Client: How does a nanobody grip a surface where charged side chains mingle with small hydrophobic patches and exposed backbone? My target is a bacterial periplasmic or secreted lipoprotein, possibly one domain of it.

Target: MSQLPSVTGRQVIADLGKVGFEVARIRGSHHILIHSDQRRTVVPMHSGETIGRGLLTQILRDCQITRNEFRSLL

Starting nanobody: EVQLVESGGGLVQAGGSLRLFCAASGFTFSEYIMAWLRQAPGKRREWVATILPDGRAFYADSVKDRFTISRDNAKNTVSLQMNSLKPEDTAIYFCARLGGGGFGGRRGGGGYWGQGTQVTVSS

Predicted complex (target, then binder):
């Protein structure tokens, strides 16, 4: 099974952008991303820090993106 | 000045095909992720397809297997081949450049899209 990559919030936002997610709102470090098909998630952006594996799992669930699909966006 | 100029739109019957073109200027095209977006009357702008500098492409489920995005980094162009067109594909189609907050996002900067080209699919 593929493991989740080690990625920053900035990288996650960039990768989700490749498939149509856009930053709609920023509240502090929390970047709220939306898709035109109404999928939504929140990505914390802390300079230089990687996203925890549990949080990344939840982000991918929100986006309905499998681990393999996410790796193909890298 | 960044410019994205779409062309190739028109009227086509359902089941037909159309090829859209986008000419880009004013930036280092080969470094940017490019996309097609579309907006039907009364609806929000929707993502259609993305192409990375290295040629990897991604598609919205609604157009997968019918549309093909391509790019020519030497000519600074993006194309969208649209086959098996449906009335639901009727929209203004925009060539777009990815910014830090997405193709149309205002946060993060760098996103841009052109004036668009109309595609009308009659039933």
């Amino acid at each position: 099974m593929s493991q989740l990559p080690s990625v920053t919030g900035r990288q996650v936002i960039a990768d989700l952008g490749k498939v149509g997610f856009e930053v709609a709102r920023i509240r502090g470090s929390h970047h709220i991303l939306i898709h035109s098909d109404q999928r939504r998630t929140v990505v914390p952006m802390h300079s230089g820090e990687t996203i925890g594996r549990g949080l990344l799992t939840q982000i991918l669930r929100d986006c309905q993106i499998t681990r393999n699909e996410f790796r193909s966006l890298l | 000045e960044v410019q994205l100029v779409e062309s190739g739109g028109g009227l086509v019957q359902a089941g037909g095909s159309l090829r859209l073109f986008c000419a880009a200027s004013g930036f280092t095209f080969s470094e940017y992720i490019m996309a097609w977006l579309r907006q039907a009357p009364g609806k929000r702008r929707e993502w259609v397809a993305t192409i990375l500098p290295d040629g990897r492409a991604f598609y919205a489920d609604s157009v997968k297997d019918r549309f093909t995005i391509s790019r020519d980094n030497a000519k600074n162009t993006v194309s969208l081949q649209m086959n098996s067109l449906k009335p639901e594909d009727t929209a203004i189609y925009f060539c777009a450049r990815l910014g830090g907050g997405g193709f149309g996002g205002r946060r993060g900067g760098g996103g841009y899209w052109g004036q668009g080209t109309q595609v009308t699919v009659s039933s």

Consultant: All structures here are modelled, and all binding effects are predicted from them rather than measured. Numbering runs sequentially along each chain, not by an antibody scheme.

Client: In the binder's CDR3, Gly104 grazes target Glu22. What does Gly104Tyr do to the interaction?

Consultant: It is predicted to tighten it, so this variant becomes the working design. The tyrosine only brushes target Gly17 and Glu22, which hardly explains the gain.

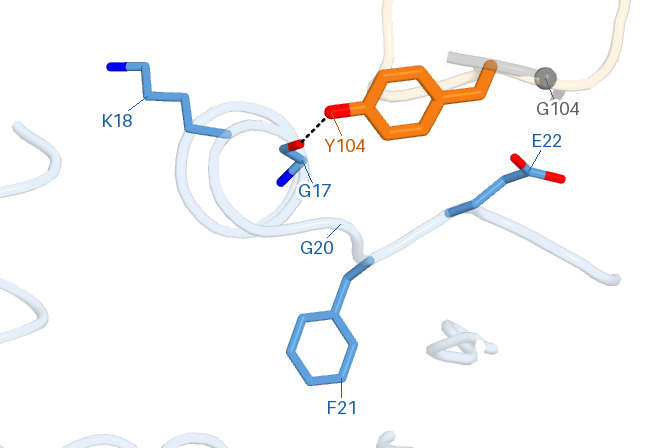
Gly104Tyr near target Gly17, Lys18 and Glu22, with the old residue gray, the new orange and target residues blue. These views use one predicted model apiece and draw its polar contacts as dashes; only those that persist from model to model count as bonds in the text.

Client: In CDR2, Phe58 rests against target Val19 and Leu73. Is Phe58His neutral for binding?

Consultant: No, it is predicted to be very detrimental, and Phe58 stays. No reliable binding pose emerges, probably because a smaller, polar ring suits those hydrophobic neighbours poorly.

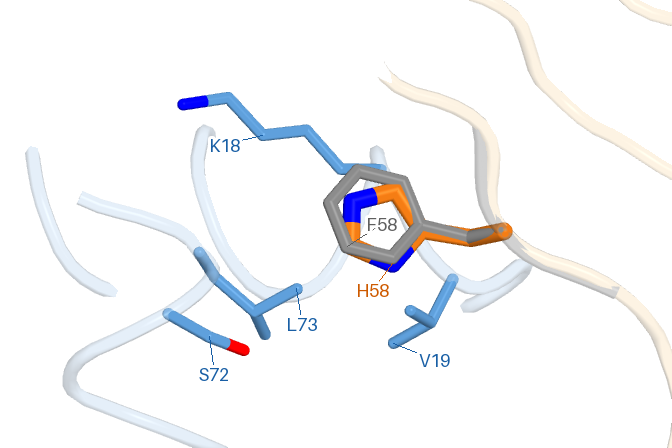
Phe58His laid onto the earlier pose, beside target Val19 and Leu73.

Client: CDR3's Gly101 lightly touches target Val23. Is Gly101Phe an upgrade?

Consultant: No, more of a predicted sidegrade, so glycine stays. The ring reaches target Arg10 and Met45, but losing glycine's flexibility may offset that packing.

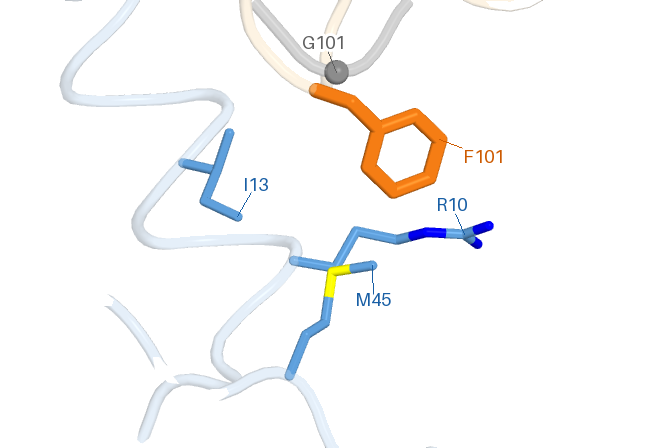
Gly101Phe with target Arg10, Ile13 and Met45.

Client: Binder Tyr104 skims target Gly17 and Glu22. What's the likely effect of Tyr104Ser?

Consultant: A large predicted loss in binding, so tyrosine remains. The variant has no convincing pose. Missing bulk alone cannot explain that, since the starting design docks with glycine here.

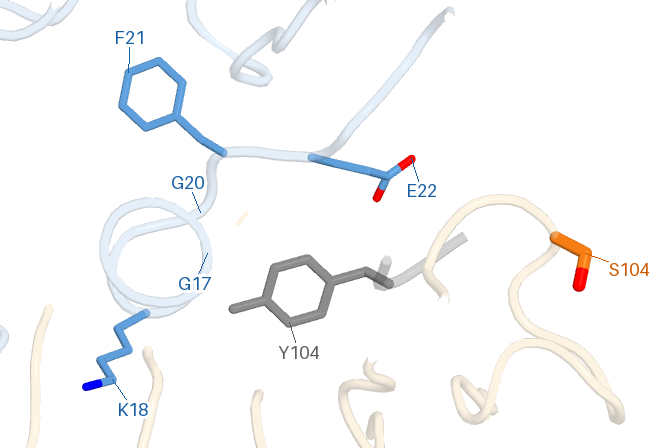
Tyr104Ser on the earlier pose, near target Gly17 and Glu22.

Client: CDR1's Ile33 leans on target Lys18, while in CDR3 Tyr104 has those light contacts and Gly111 has no steady partner. Would Ile33Val, Tyr104Gly and Gly111Leu together make a poorer binder?

Consultant: Yes, a far poorer one by prediction, with no dependable pose, and none is kept. Undoing the tyrosine may contribute, but the effects cannot be separated.

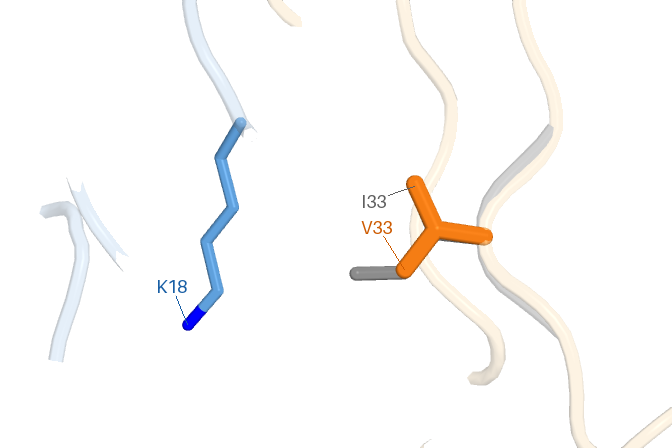
Ile33Val on the earlier pose, beside target Lys18.

Client: CDR3's Phe103 just reaches target Glu22. Say what Phe103Leu does to the interaction.

Consultant: It loosens the modelled interaction, so Phe103 stays. Leucine does settle against target Val23, but an aromatic ring may support this loop's shape better.

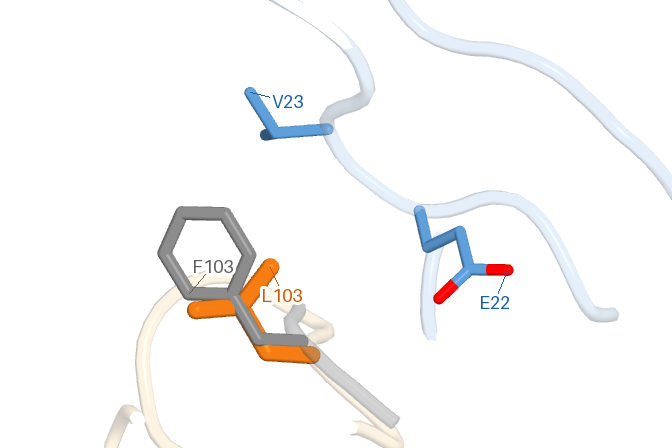
Phe103Leu with target Glu22 and Val23.

Client: Binder Phe58 covers target Val19 and Leu73, while CDR3's Gly101 and Gly102 graze target Val23 and Glu22, respectively. Is combining Phe58Ser, Gly101Asp and Gly102Asp neutral?

Consultant: No, it is computed to be highly detrimental and is dropped. No credible pose remains. Lost hydrophobic packing or two new negative charges near target Glu22 could be responsible.

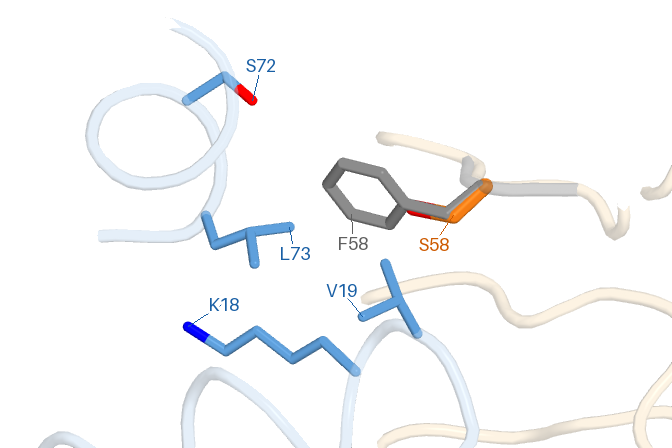
Phe58Ser from the triple variant on the earlier pose, near target Val19 and Leu73.

Client: Is Phe58Ser alone, at that same Val19 and Leu73 patch on the target, an upgrade?

Consultant: No, a steep predicted downgrade, again without a reliable pose, so Phe58 remains. Serine is probably too small and polar to cover the patch. This mutation suffices for a large loss, leaving the aspartates' own effect unknown.

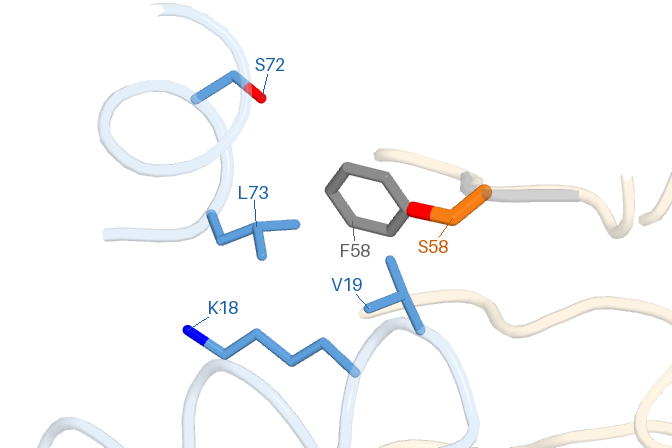
Phe58Ser alone on the earlier pose, near target Val19 and Leu73.

Client: Back to binder Phe103, at the edge of target Glu22. What's the likely effect of Phe103Tyr?

Consultant: Likely no real change in predicted binding, and the working design stands. Tyrosine brushes target Glu22 and Val23. Given the leucine result, the ring seems to matter and the hydroxyl to add little.

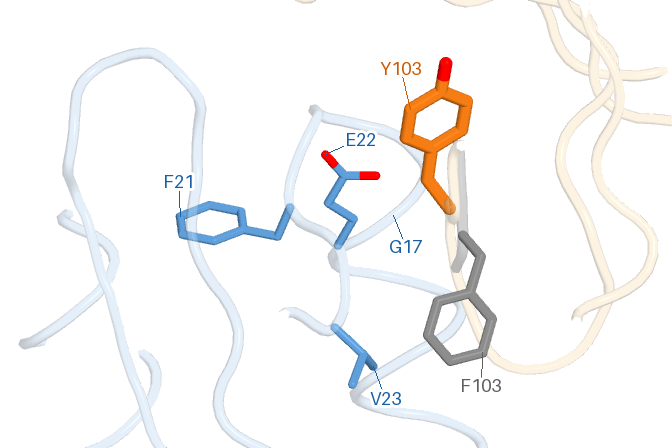
Phe103Tyr with target Gly17, Phe21, Glu22 and Val23.

Client: CDR3's Gly100 has no lasting target contact. Suppose Gly100Trp were present. Would this be a poorer binder?

Consultant: No, it is expected to be a better one, and it becomes the working design. Tryptophan hydrogen-bonds to the backbone of target Arg10 and lies against target Arg10, Ile13, Ala14, His31 and Met45. An indole probably suits this spot by pairing a broad nonpolar face with a hydrogen-bond donor. Binder Leu98 also gains packing against target Gly17, and binder Phe103 a backbone hydrogen bond to target Glu22.

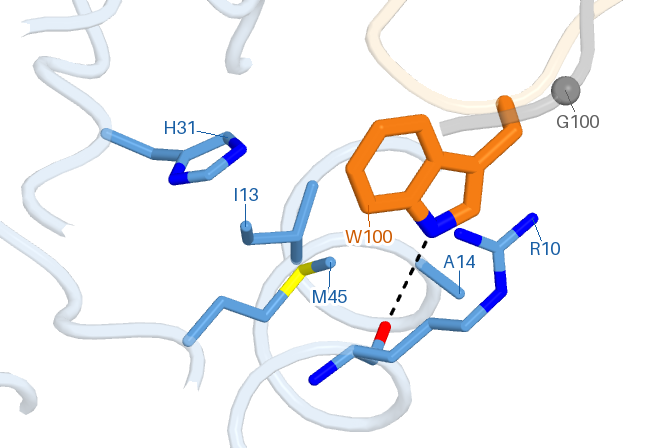
Gly100Trp among target Arg10, Ile13, Ala14, His31 and Met45.

Client: In this design, binder Phe58 still sits on target Val19 and Leu73. What does Phe58His do now?

Consultant: It loosens the predicted interaction, less severely than before, and is not kept. Histidine retains both neighbours, though binder Phe103 loses its hydrogen bond to target Glu22. The new tryptophan may hold the pose together despite a poorer hydrophobic match.

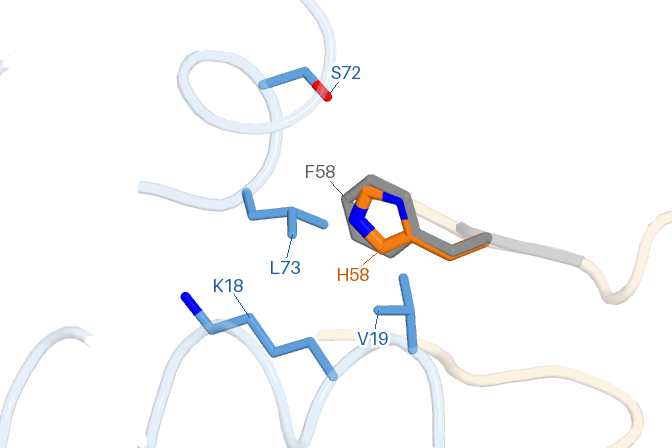
Phe58His with target Lys18, Val19, Ser72 and Leu73.

Client: Binder Ile33 meets target Lys18, CDR3's Leu98 meets target Gly17 and Lys18, and binder Trp100 fills the site around target Arg10. Are Ile33Val, Leu98Ala and Trp100Gly together neutral?

Consultant: No, they are predicted to be strongly detrimental and are discarded. All three shortened residues lose steady contact. Binder Phe103 gains packing against target Gly17 but loses its bond to target Glu22. Reduced surface coverage is the likely cause, though each mutation's share is unknown.

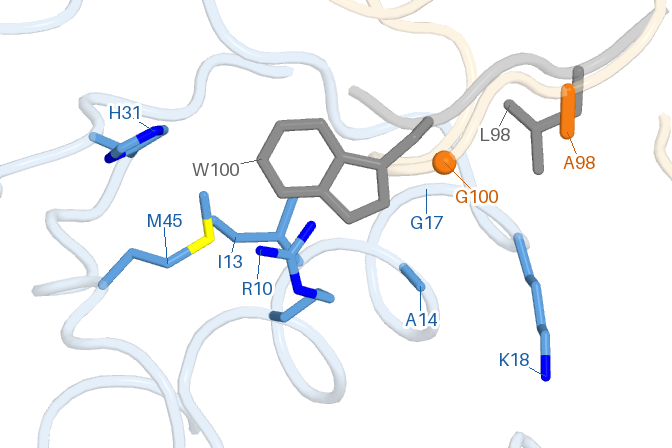
Trp100Gly and Leu98Ala near target Arg10, Ile13, Gly17 and Lys18.

Client: CDR2's Arg56 hydrogen-bonds to the backbone of target Ser72 and Leu74, close to the likewise positive target Lys18. Binder Gly102 skims target Phe21 and Glu22, and binder Phe103 has its backbone bond to that glutamate. Is Arg56Tyr with Gly102Asp and Phe103Leu an upgrade?

Consultant: No, a major predicted downgrade with no trustworthy pose, so nothing carries forward. Lost arginine hydrogen bonds, repulsion from target Glu22 and the missing phenylalanine ring could all contribute.

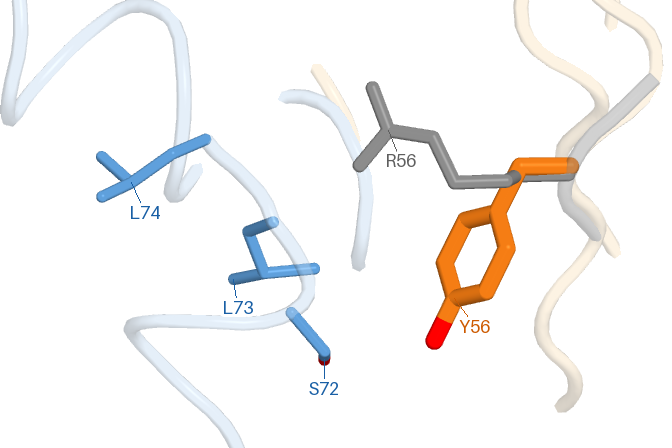
Arg56Tyr on the earlier pose, beside target Ser72, Leu73 and Leu74.

Client: Binder Gly101 now shares a backbone-to-backbone hydrogen bond with target Val23. What's the likely effect of Gly101His?

Consultant: A loss in computed binding, so glycine stays. Histidine keeps that bond and adds packing against the valine, but binder Trp100 loses its hydrogen bond to target Arg10 and its packing with target Ile13 and Ala14. The added side chain seems to unseat its neighbour.

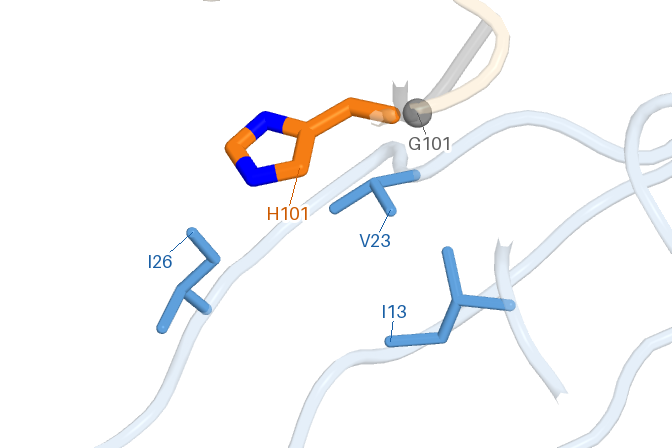
Gly101His with target Ile13, Val23 and Ile26.

Client: Binder Tyr104 now presses against target Glu22, while CDR2's Ala57 and CDR3's Arg107 lack steady contacts. With Ala57Thr, Tyr104Gly and Arg107Gly, would the binder be poorer?

Consultant: No, it is predicted to be better, and all three enter the working design. Binder Gly104 only grazes target Glu22, and the other two still have no steady partner. The contacts don't explain the gain, and no single mutation can be credited.

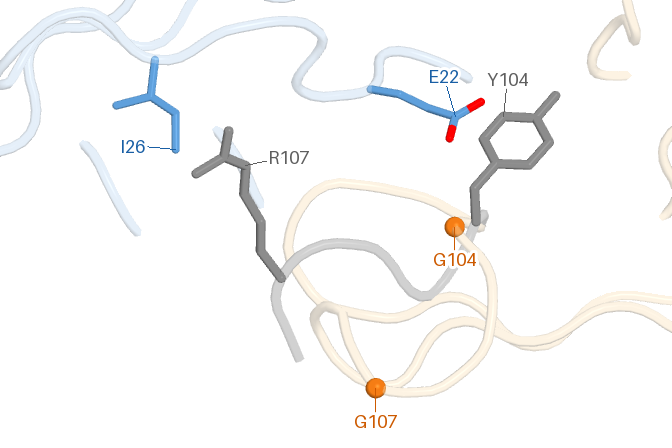
Tyr104Gly and Arg107Gly with target Glu22 and Ile26.

Client: Binder Arg56 still bonds to the backbone of target Ser72 and Leu74, near target Lys18. Say what Arg56Trp does to the interaction.

Consultant: It is predicted to loosen it greatly, leaving no reliable pose, so arginine stays. A rigid indole probably cannot reproduce those hydrogen bonds, which seem to outweigh any repulsion from the lysine.

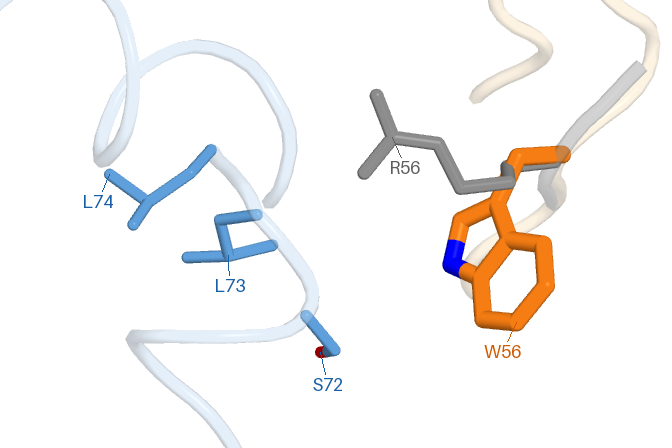
Arg56Trp on the earlier pose, beside target Ser72, Leu73 and Leu74.

Client: Which design comes out best overall?

Consultant: The one differing from the start by Ala57Thr, Gly100Trp and Arg107Gly. Its predicted binding is far better than the start's, and its interface is modelled with confidence.

Final nanobody: EVQLVESGGGLVQAGGSLRLFCAASGFTFSEYIMAWLRQAPGKRREWVATILPDGRTFYADSVKDRFTISRDNAKNTVSLQMNSLKPEDTAIYFCARLGWGGFGGRGGGGGYWGQGTQVTVSS

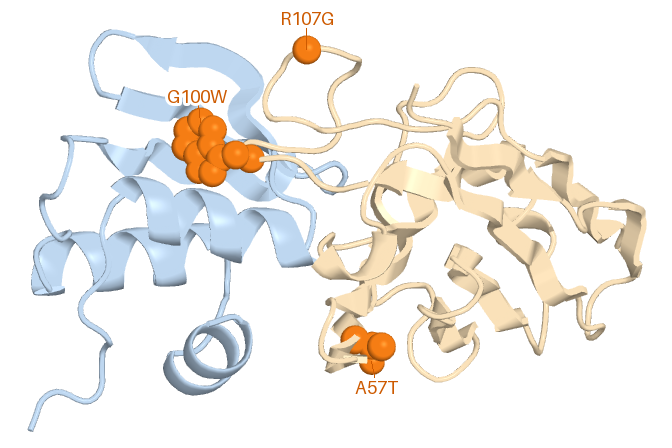
The final complex, with the target pale blue, the binder pale orange and side chains that differ from the start as orange spheres.

Client: So what does this target want from a binder?

Consultant: The predictions favor two aromatic anchors on the binder: Trp100 against the target's Arg10, Ile13, Ala14 and Met45, and Phe58 on its Val19 and Leu73. They also favor binder Arg56 donating hydrogen bonds to the target's C-terminal backbone.

In the model, binder Ile33, Thr50, Leu52 and Leu98 surround target Lys18, while framework Trp47 covers target Val19 and Gly20. CDR3 adds backbone hydrogen bonds to the target strand at Glu22 and Val23, with glycine sufficient at binder position 101 and an aromatic ring preferred at 103.

The predictions argue against smaller polar residues at binder position 58, tryptophan at 56, histidine at 101, leucine at 103 and serine at 104, and against trimming several packing side chains at once. Acidic residues near target Glu22 are suspect too, though only from variants with other mutations.